# Side-chain changes in a minibinder against a Penicillium transcriptional coactivator/pterin dehydratase

Target sequence: MASNTPLFAEGENAEQLTSDTEELRQQGWALDDKRTGVSKTFHFKSYFKAVSFLVTIASESSVKKHHPTMTVDIGTVYVHWTTHRPLGLTLKDISMARFCDDGAELMGAVECGQGLNCDRSGTEKSSKA

Starting 76-residue binder: GISIPEEIAMYSEEKLRTLVTVMAAMLGLTDEEFVKMAKAMSEREIEEMKREMREAGFSEREVRLFEVGVRWLKSQ

Backbone model:
Amino acid sequence: MASNTPLFAEGENAEQLTSDTEELRQQGWALDDKRTGVSKTFHFKSYFKAVSFLVTIASESSVKKHHPTMTVDIGTVYVHWTTHRPLGLTLKDISMARFCDDGAELMGAVECGQGLNCDRSGTEKSSKA
Amino acid sequence: GISIPEEIAMYSEEKLRTLVTVMAAMLGLTDEEFVKMAKAMSEREIEEMKREMREAGFSEREVRLFEVGVRWLKSQ
């Protein structure tokens, strides 16, 4: 069993969610240390867009009644999805991560090297799995 | 470029709903407020809002997305 295998919540379709999680990894989502959540940092050319993205996520979170942890910095938004009851990674986490990717694209998110909160090296060494 | 109706047809309904949420957030409105405004806007009001958005520093892409969202909502 691979050490990077997600820990899915009880009742989830693990075979399907394994495939879904691999797709998220391809889109830049990282499995957290507990393997129960996924996180990604989004980059923007302005603080206004970063805050607007945070509001976009908050709006959908309220509708879907599933809430992330988010940290906004100048030009970036860190987003973490996990489920506490039942504990583990769920379809809701994955669905919201996909919403984040679509919302970021529409908001004009950029690659790390093109955003406000990134140096020319474009490193994201602080990203966690 | 492509026309507004063509761009609407390129997006899935789900992505158009996401666009509405993105645009509402950028304009400081709730989704409900944006939807109500969009459905009530006349052609003149749409063009005036586009001009105001440009004056406020929105890019042409953002102004375009605003109109895509508004015209999609009016077609519902």

The site on the Penicillium transcriptional coactivator/pterin dehydratase was mostly helical. It combined hydrophobic residues (F48, V55, F99, L106, M107) with polar and charged ones (including K49, T56, S59, E60, D102, E105). The binder met it through helix 2, helix 5 and the loop residue F58. Every structure and binding outcome described here was computed, and none was measured.

Each mutant was made from, and compared with, the best design so far, called the reference. Changes always name binder residues.

## 1. Positions 21 and 58

T21->N + F58->N was predicted to diminish binding greatly. In helix 2, N21 exchanged packing on target T56 for a hydrogen bond to target E60, while N58 lost the contact with target F48. The new polar bond apparently could not make up for the lost packing.

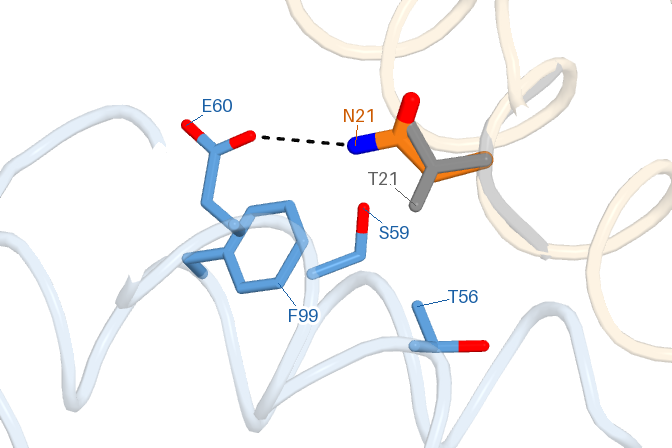
T21->N near target T56, S59, E60 and F99, with the old side chain gray, the new one orange and target residues blue. Dashes in these pictures mark polar contacts in a single prediction; the text counts only contacts that most of the models share.

## 2. Positions 25 and 31

A25->F + D31->Q was computed to be highly unfavorable, and the binder could not be placed reliably. A25 had rested against target V55 and T56, while D31 in helix 3 only grazed target S59. A phenyl ring may have been too large for the space an alanine had filled.

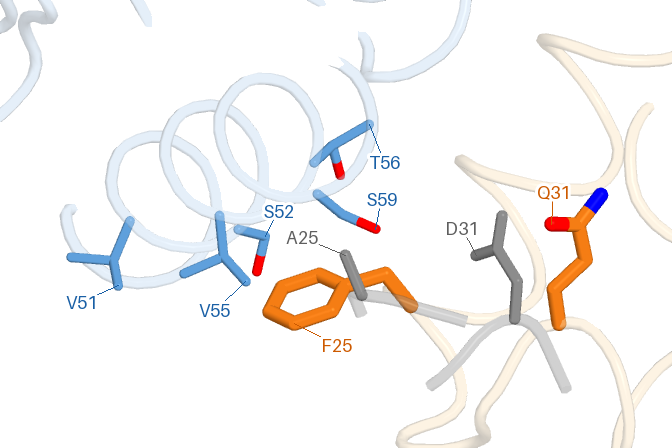
A25->F + D31->Q near target S52, V55, T56 and S59.

## 3. Positions 58 and 62

A large drop in binding was predicted for F58->I + E62->Y, with no dependable model of the complex. The changes removed the ring beside target F48 and the helix 5 carboxylate paired with target K49. Either loss could have mattered.

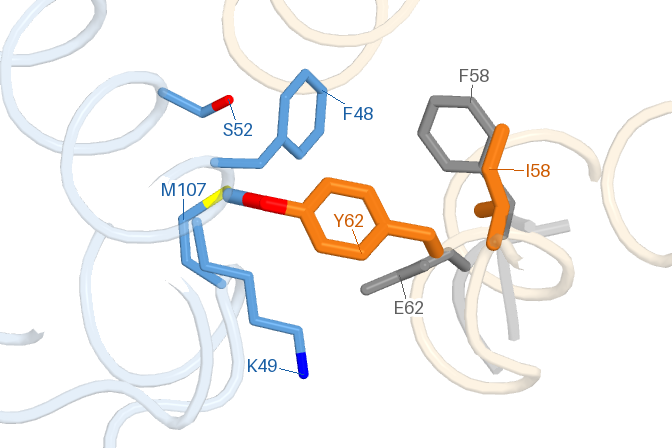
F58->I + E62->Y near target F48, K49 and M107.

## 4. Positions 18 and 56

T18->V + A56->E was predicted to boost binding, and the mutant became the reference. V18 in helix 2 packed on target F99, D102 and L106, as threonine had. Valine has a similar shape but a methyl in place of the hydroxyl, which plausibly suited this largely nonpolar patch. Binder position 56, in helix 4, made no lasting target contact before or after, though an indirect contribution remained possible.

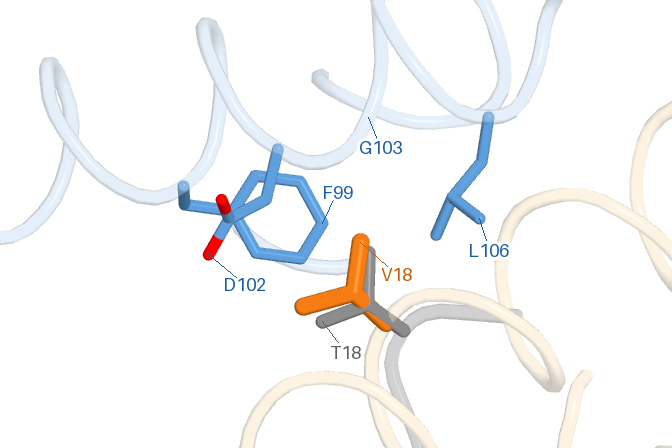
T18->V near target F99, D102, G103 and L106.

## 5. Positions 58 and 61

The pair F58->E + R61->F was computed to be strongly unfavorable. E58 no longer reached target F48, and binder M26 lost its packing there too. In helix 5, R61 had hydrogen-bonded to the backbone of target E105 and L106. Phenylalanine has no side-chain donor, and only brushed these residues and target G108.

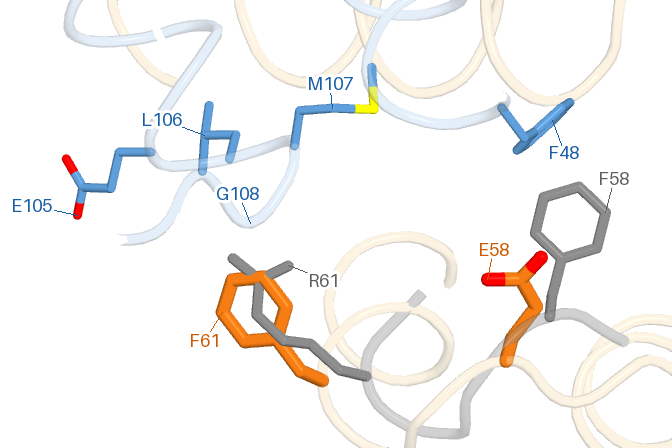
F58->E + R61->F near target F48, E105, L106 and G108.

## 6. Positions 31 and 65

With D31->F + L65->R, binding was predicted to diminish sharply. F31, like the aspartate, hardly touched target S59. In helix 5, R65 turned a marginal contact with target L106 into packing and a backbone hydrogen bond. Binder R17 also paired with target E60, near the like charge of target K64. However, binder R61 lost its backbone bonds and binder L19 its packing on L106, suggesting that the new arginine displaced more useful contacts.

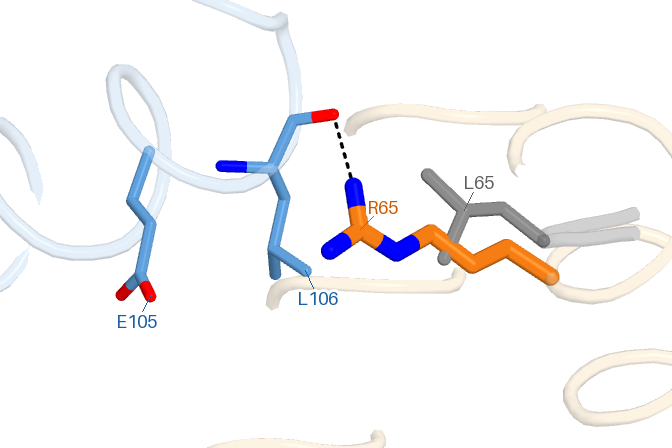
L65->R near target E105 and L106.

## 7. Positions 18 and 61

V18->I + R61->E was computed to be very unfavorable. I18 kept valine's partners, and binder K15 gained a salt bridge with target D102. E61, however, had no stable contact. A carboxylate cannot donate hydrogen bonds to the backbone of target E105 and L106, making this change the likelier cause.

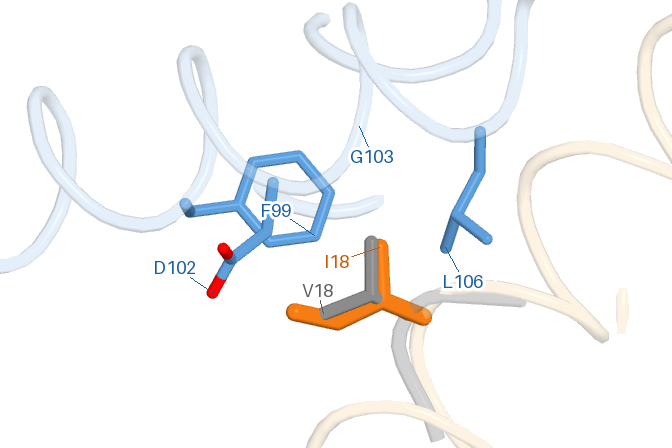
V18->I near target F99, D102, G103 and L106.

## 8. Positions 21 and 26

A boost in binding was predicted for T21->I + M26->L, and both changes were carried forward. I21 kept the contact with target T56 and added target F99. L26, also in helix 2, retained target F48 and M107 and added packing on K49. Both side chains probably fitted the nonpolar surface more fully. Elsewhere, binder D31 hydrogen-bonded to target S59, and binder R17 paired with target E60, close to K64.

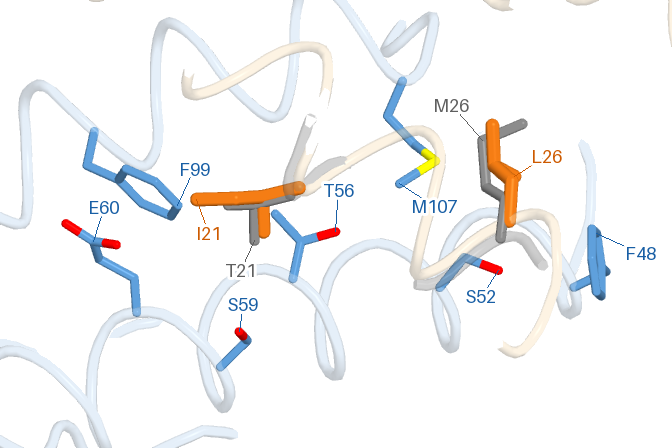
T21->I + M26->L near target F48, T56, F99 and M107.

## 9. Positions 17 and 26

R17->N + L26->V was predicted to diminish binding substantially. N17 in helix 2 gave up the salt bridge with target E60. The shorter V26 kept target F48 and M107 but not K49, and its branching near the backbone is less suited to a helix. Binder A25 gained packing on target T56, while binder D31 lost its bond to S59. Neither change could be singled out.

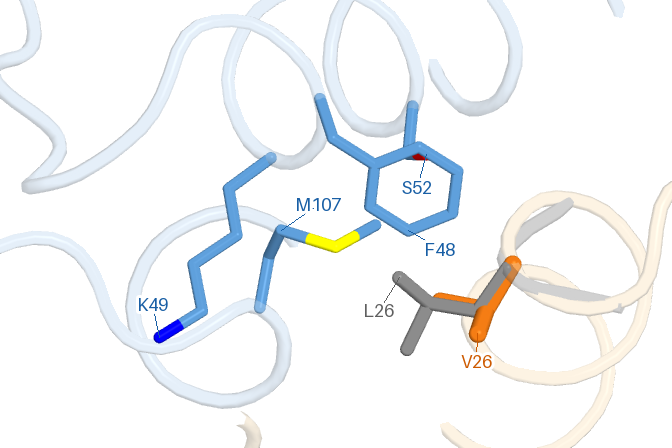
L26->V near target F48, K49, S52 and M107.

## 10. Positions 26 and 61

L26->M + R61->N was computed to be unfavorable. M26 packed on target F48 and M107 but not K49. N61 made no persistent contact: asparagine can donate hydrogen bonds, but was probably too short to reach the backbone of target E105 and L106.

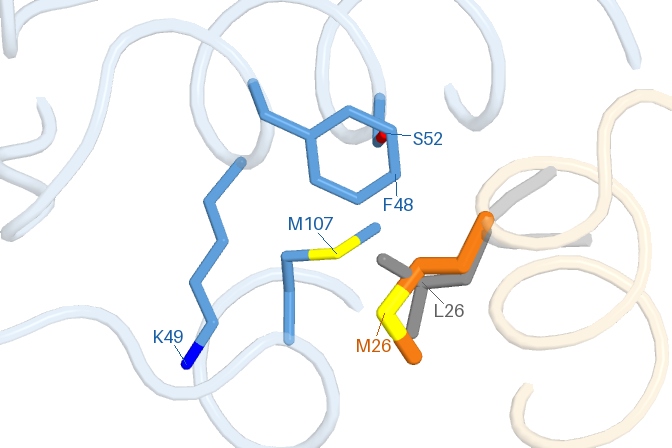
L26->M near target F48, K49, S52 and M107.

## 11. Positions 25 and 58

For A25->H + F58->A, the prediction was greatly diminished binding. H25 extended alanine's contact with target V55 to T56 and S59, hydrogen-bonding to the latter. Yet A58 lost what had been a light touch on target F48, and binder I21, D31 and R61 lost interactions with target T56, S59 and L106, respectively. The larger residue at 25 may have gained its contacts by shifting the rest of the interface.

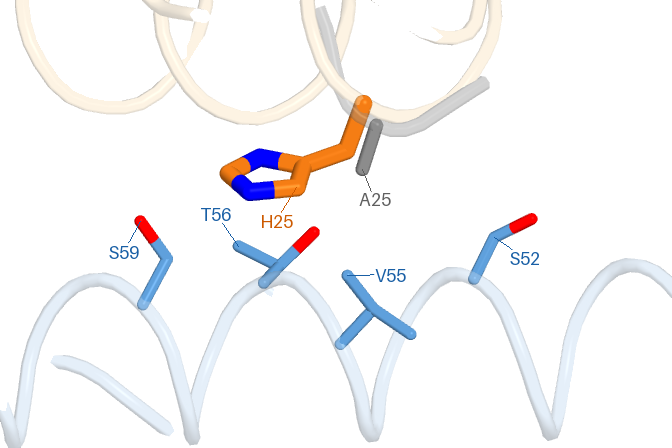
A25->H near target S52, V55, T56 and S59.

## 12. Positions 31 and 62

D31->P + E62->D was computed to be favorable, and this mutant became the reference. P31 gave up the hydrogen bond to target S59 and only skimmed it, while the shorter D62 preserved the salt bridge with target K49. These contacts did not explain the gain, although both new side chains are less flexible.

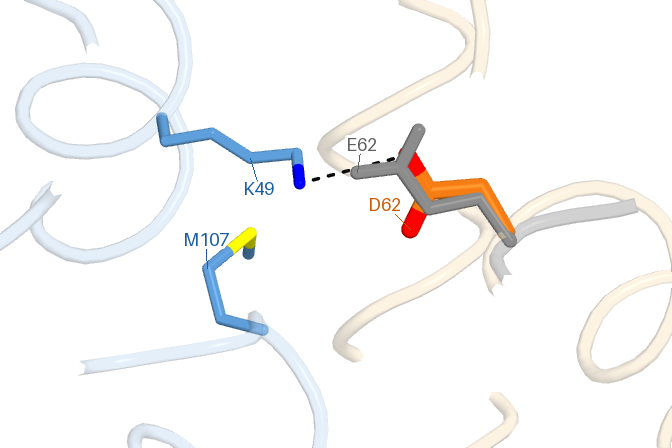
E62->D near target K49 and M107.

## 13. Positions 21 and 62

I21->L + D62->P was predicted to diminish binding severely, leaving the binder's placement uncertain. Leucine kept the hydrophobicity but altered the shape that had met target T56 and F99. Proline removed the charge facing target K49 and may also have distorted helix 5.

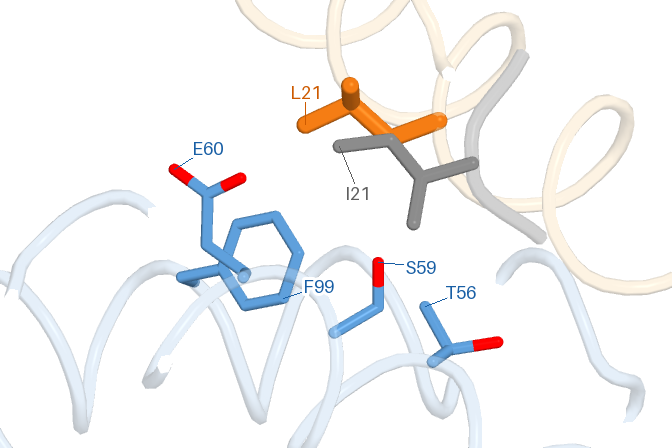
I21->L near target T56, S59, E60 and F99.

## 14. Positions 62 and 65

The truncations D62->A + L65->A were computed to be highly unfavorable. The salt bridge with target K49 disappeared, as did the faint contact of position 65 with target L106. Although binder P31 now packed on target S59, binder L26, F58 and R61 lost interactions with target K49, F48 and L106, respectively. The trimmed side chains may therefore have helped hold their neighbors in place.

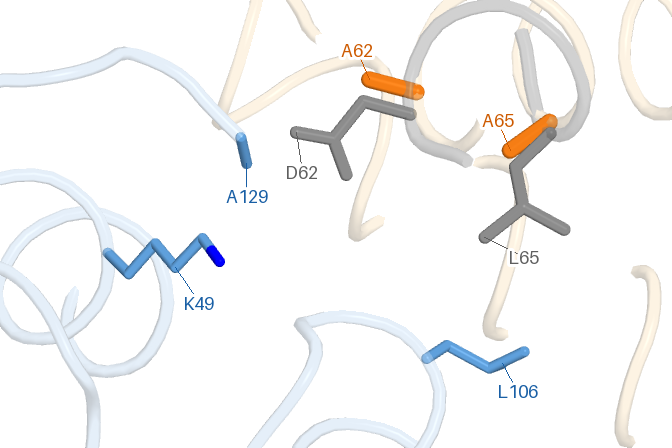
D62->A + L65->A near target K49 and L106.

## 15. Positions 18 and 26

V18->I + L26->M was predicted to leave binding essentially unchanged, and the reference was kept. I18 still packed on target F99, D102 and L106, and M26 on target F48, K49 and M107. Binder K15 added packing and a salt bridge with target D102, without evident benefit. This tolerance suggested that replacing R61 had been the main problem in mutants 7 and 10.

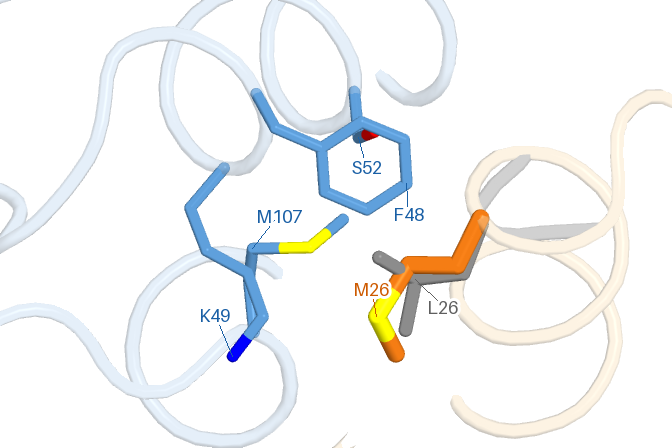
L26->M near target F48, K49, S52 and M107.

## 16. Positions 19 and 26

L19->Y + L26->K was computed to be strongly unfavorable, and no reliable complex emerged. L19 in helix 2 had packed on target L106, where tyrosine may have been too bulky. K26 would have brought a positive charge to the nonpolar target F48 and M107, beside the like-charged K49.

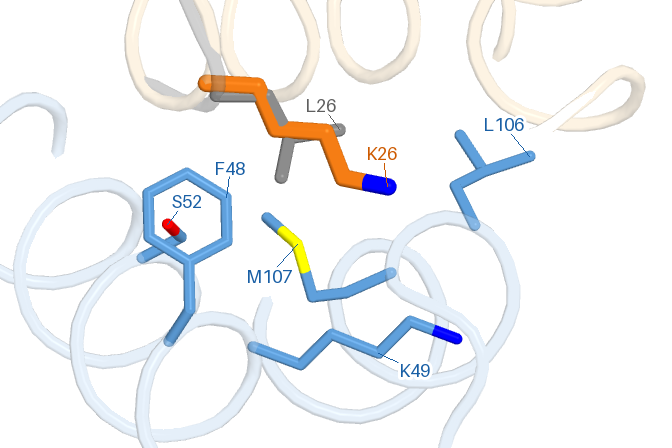
L26->K near target F48, K49, L106 and M107.

## 17. Positions 17 and 62

Binding was predicted to diminish greatly with R17->K + D62->K, and the binding arrangement was unresolved. K17 retained the positive charge that had paired with target E60. K62 reversed the charge facing target K49, so repulsion there was the more plausible cause.

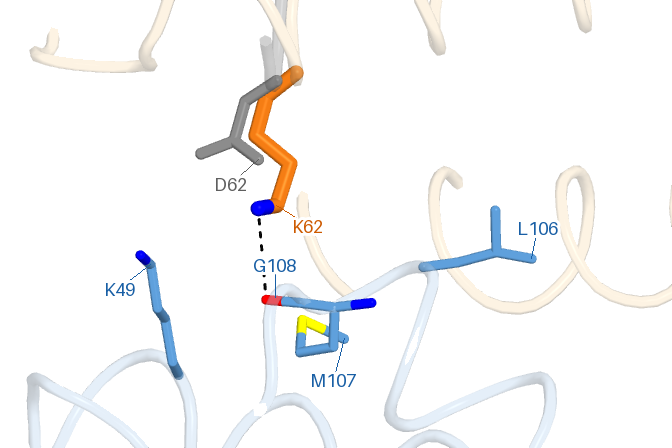
D62->K near target K49, L106, M107 and G108.

## 18. Positions 17 and 19

R17->L + L19->K was computed to be very unfavorable, with no trustworthy placement of the binder. Leucine could not form a salt bridge with target E60, and lysine put a charge where L19 had packed on target L106. Both plausibly mismatched their surroundings.

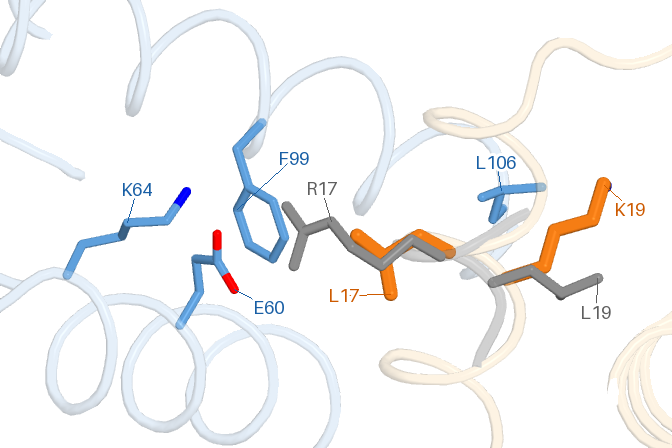
R17->L + L19->K, laid onto the reference's pose, near target E60, K64, F99 and L106.

## The best design and the preferences of the site

The best design was mutant 12, carrying T18->V + T21->I + M26->L + D31->P + A56->E + E62->D. Its interface was modelled with confidence, and it was predicted to bind far better than the starting design.

Final sequence: GISIPEEIAMYSEEKLRVLVIVMAALLGLTPEEFVKMAKAMSEREIEEMKREMREEGFSERDVRLFEVGVRWLKSQ

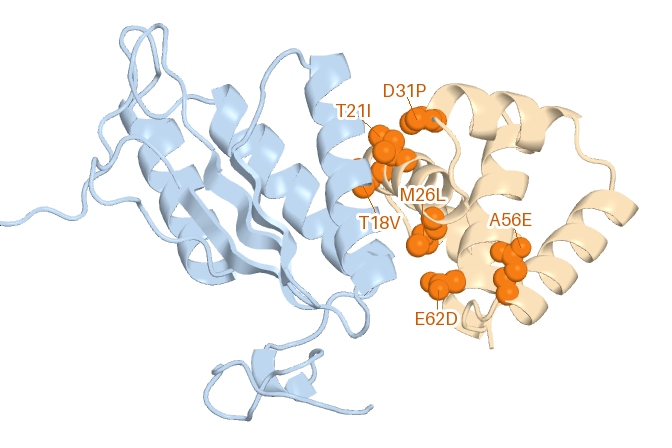
The final complex, with the target pale blue, the binder pale orange and side chains differing from the start as orange spheres.

Because changes came in pairs, preferences at single positions remained inferences. The predictions favored a nonpolar face on binder helix 2: valine or isoleucine at 18 against target F99 and L106, isoleucine at 21 against T56 and F99, and leucine or methionine at 26 against F48 and M107. L19 and the unvaried V22 completed the packing around target L106, with a small alanine at 25 against V55. In the loop, F58 lay against target F48, and every mutant replacing it fared much worse.

Around this core, the predictions favored arginine at 61 to reach the backbone of target E105 and L106, an acidic residue at 62 for target K49, and arginine at 17 for target E60. Binder K15, never varied, paired with target E105. They disfavored bulky residues at 25, lysine at 19 or 26, loss or reversal of the charge at 62, and new polar contacts gained at the expense of existing packing or the R61 hydrogen bonds.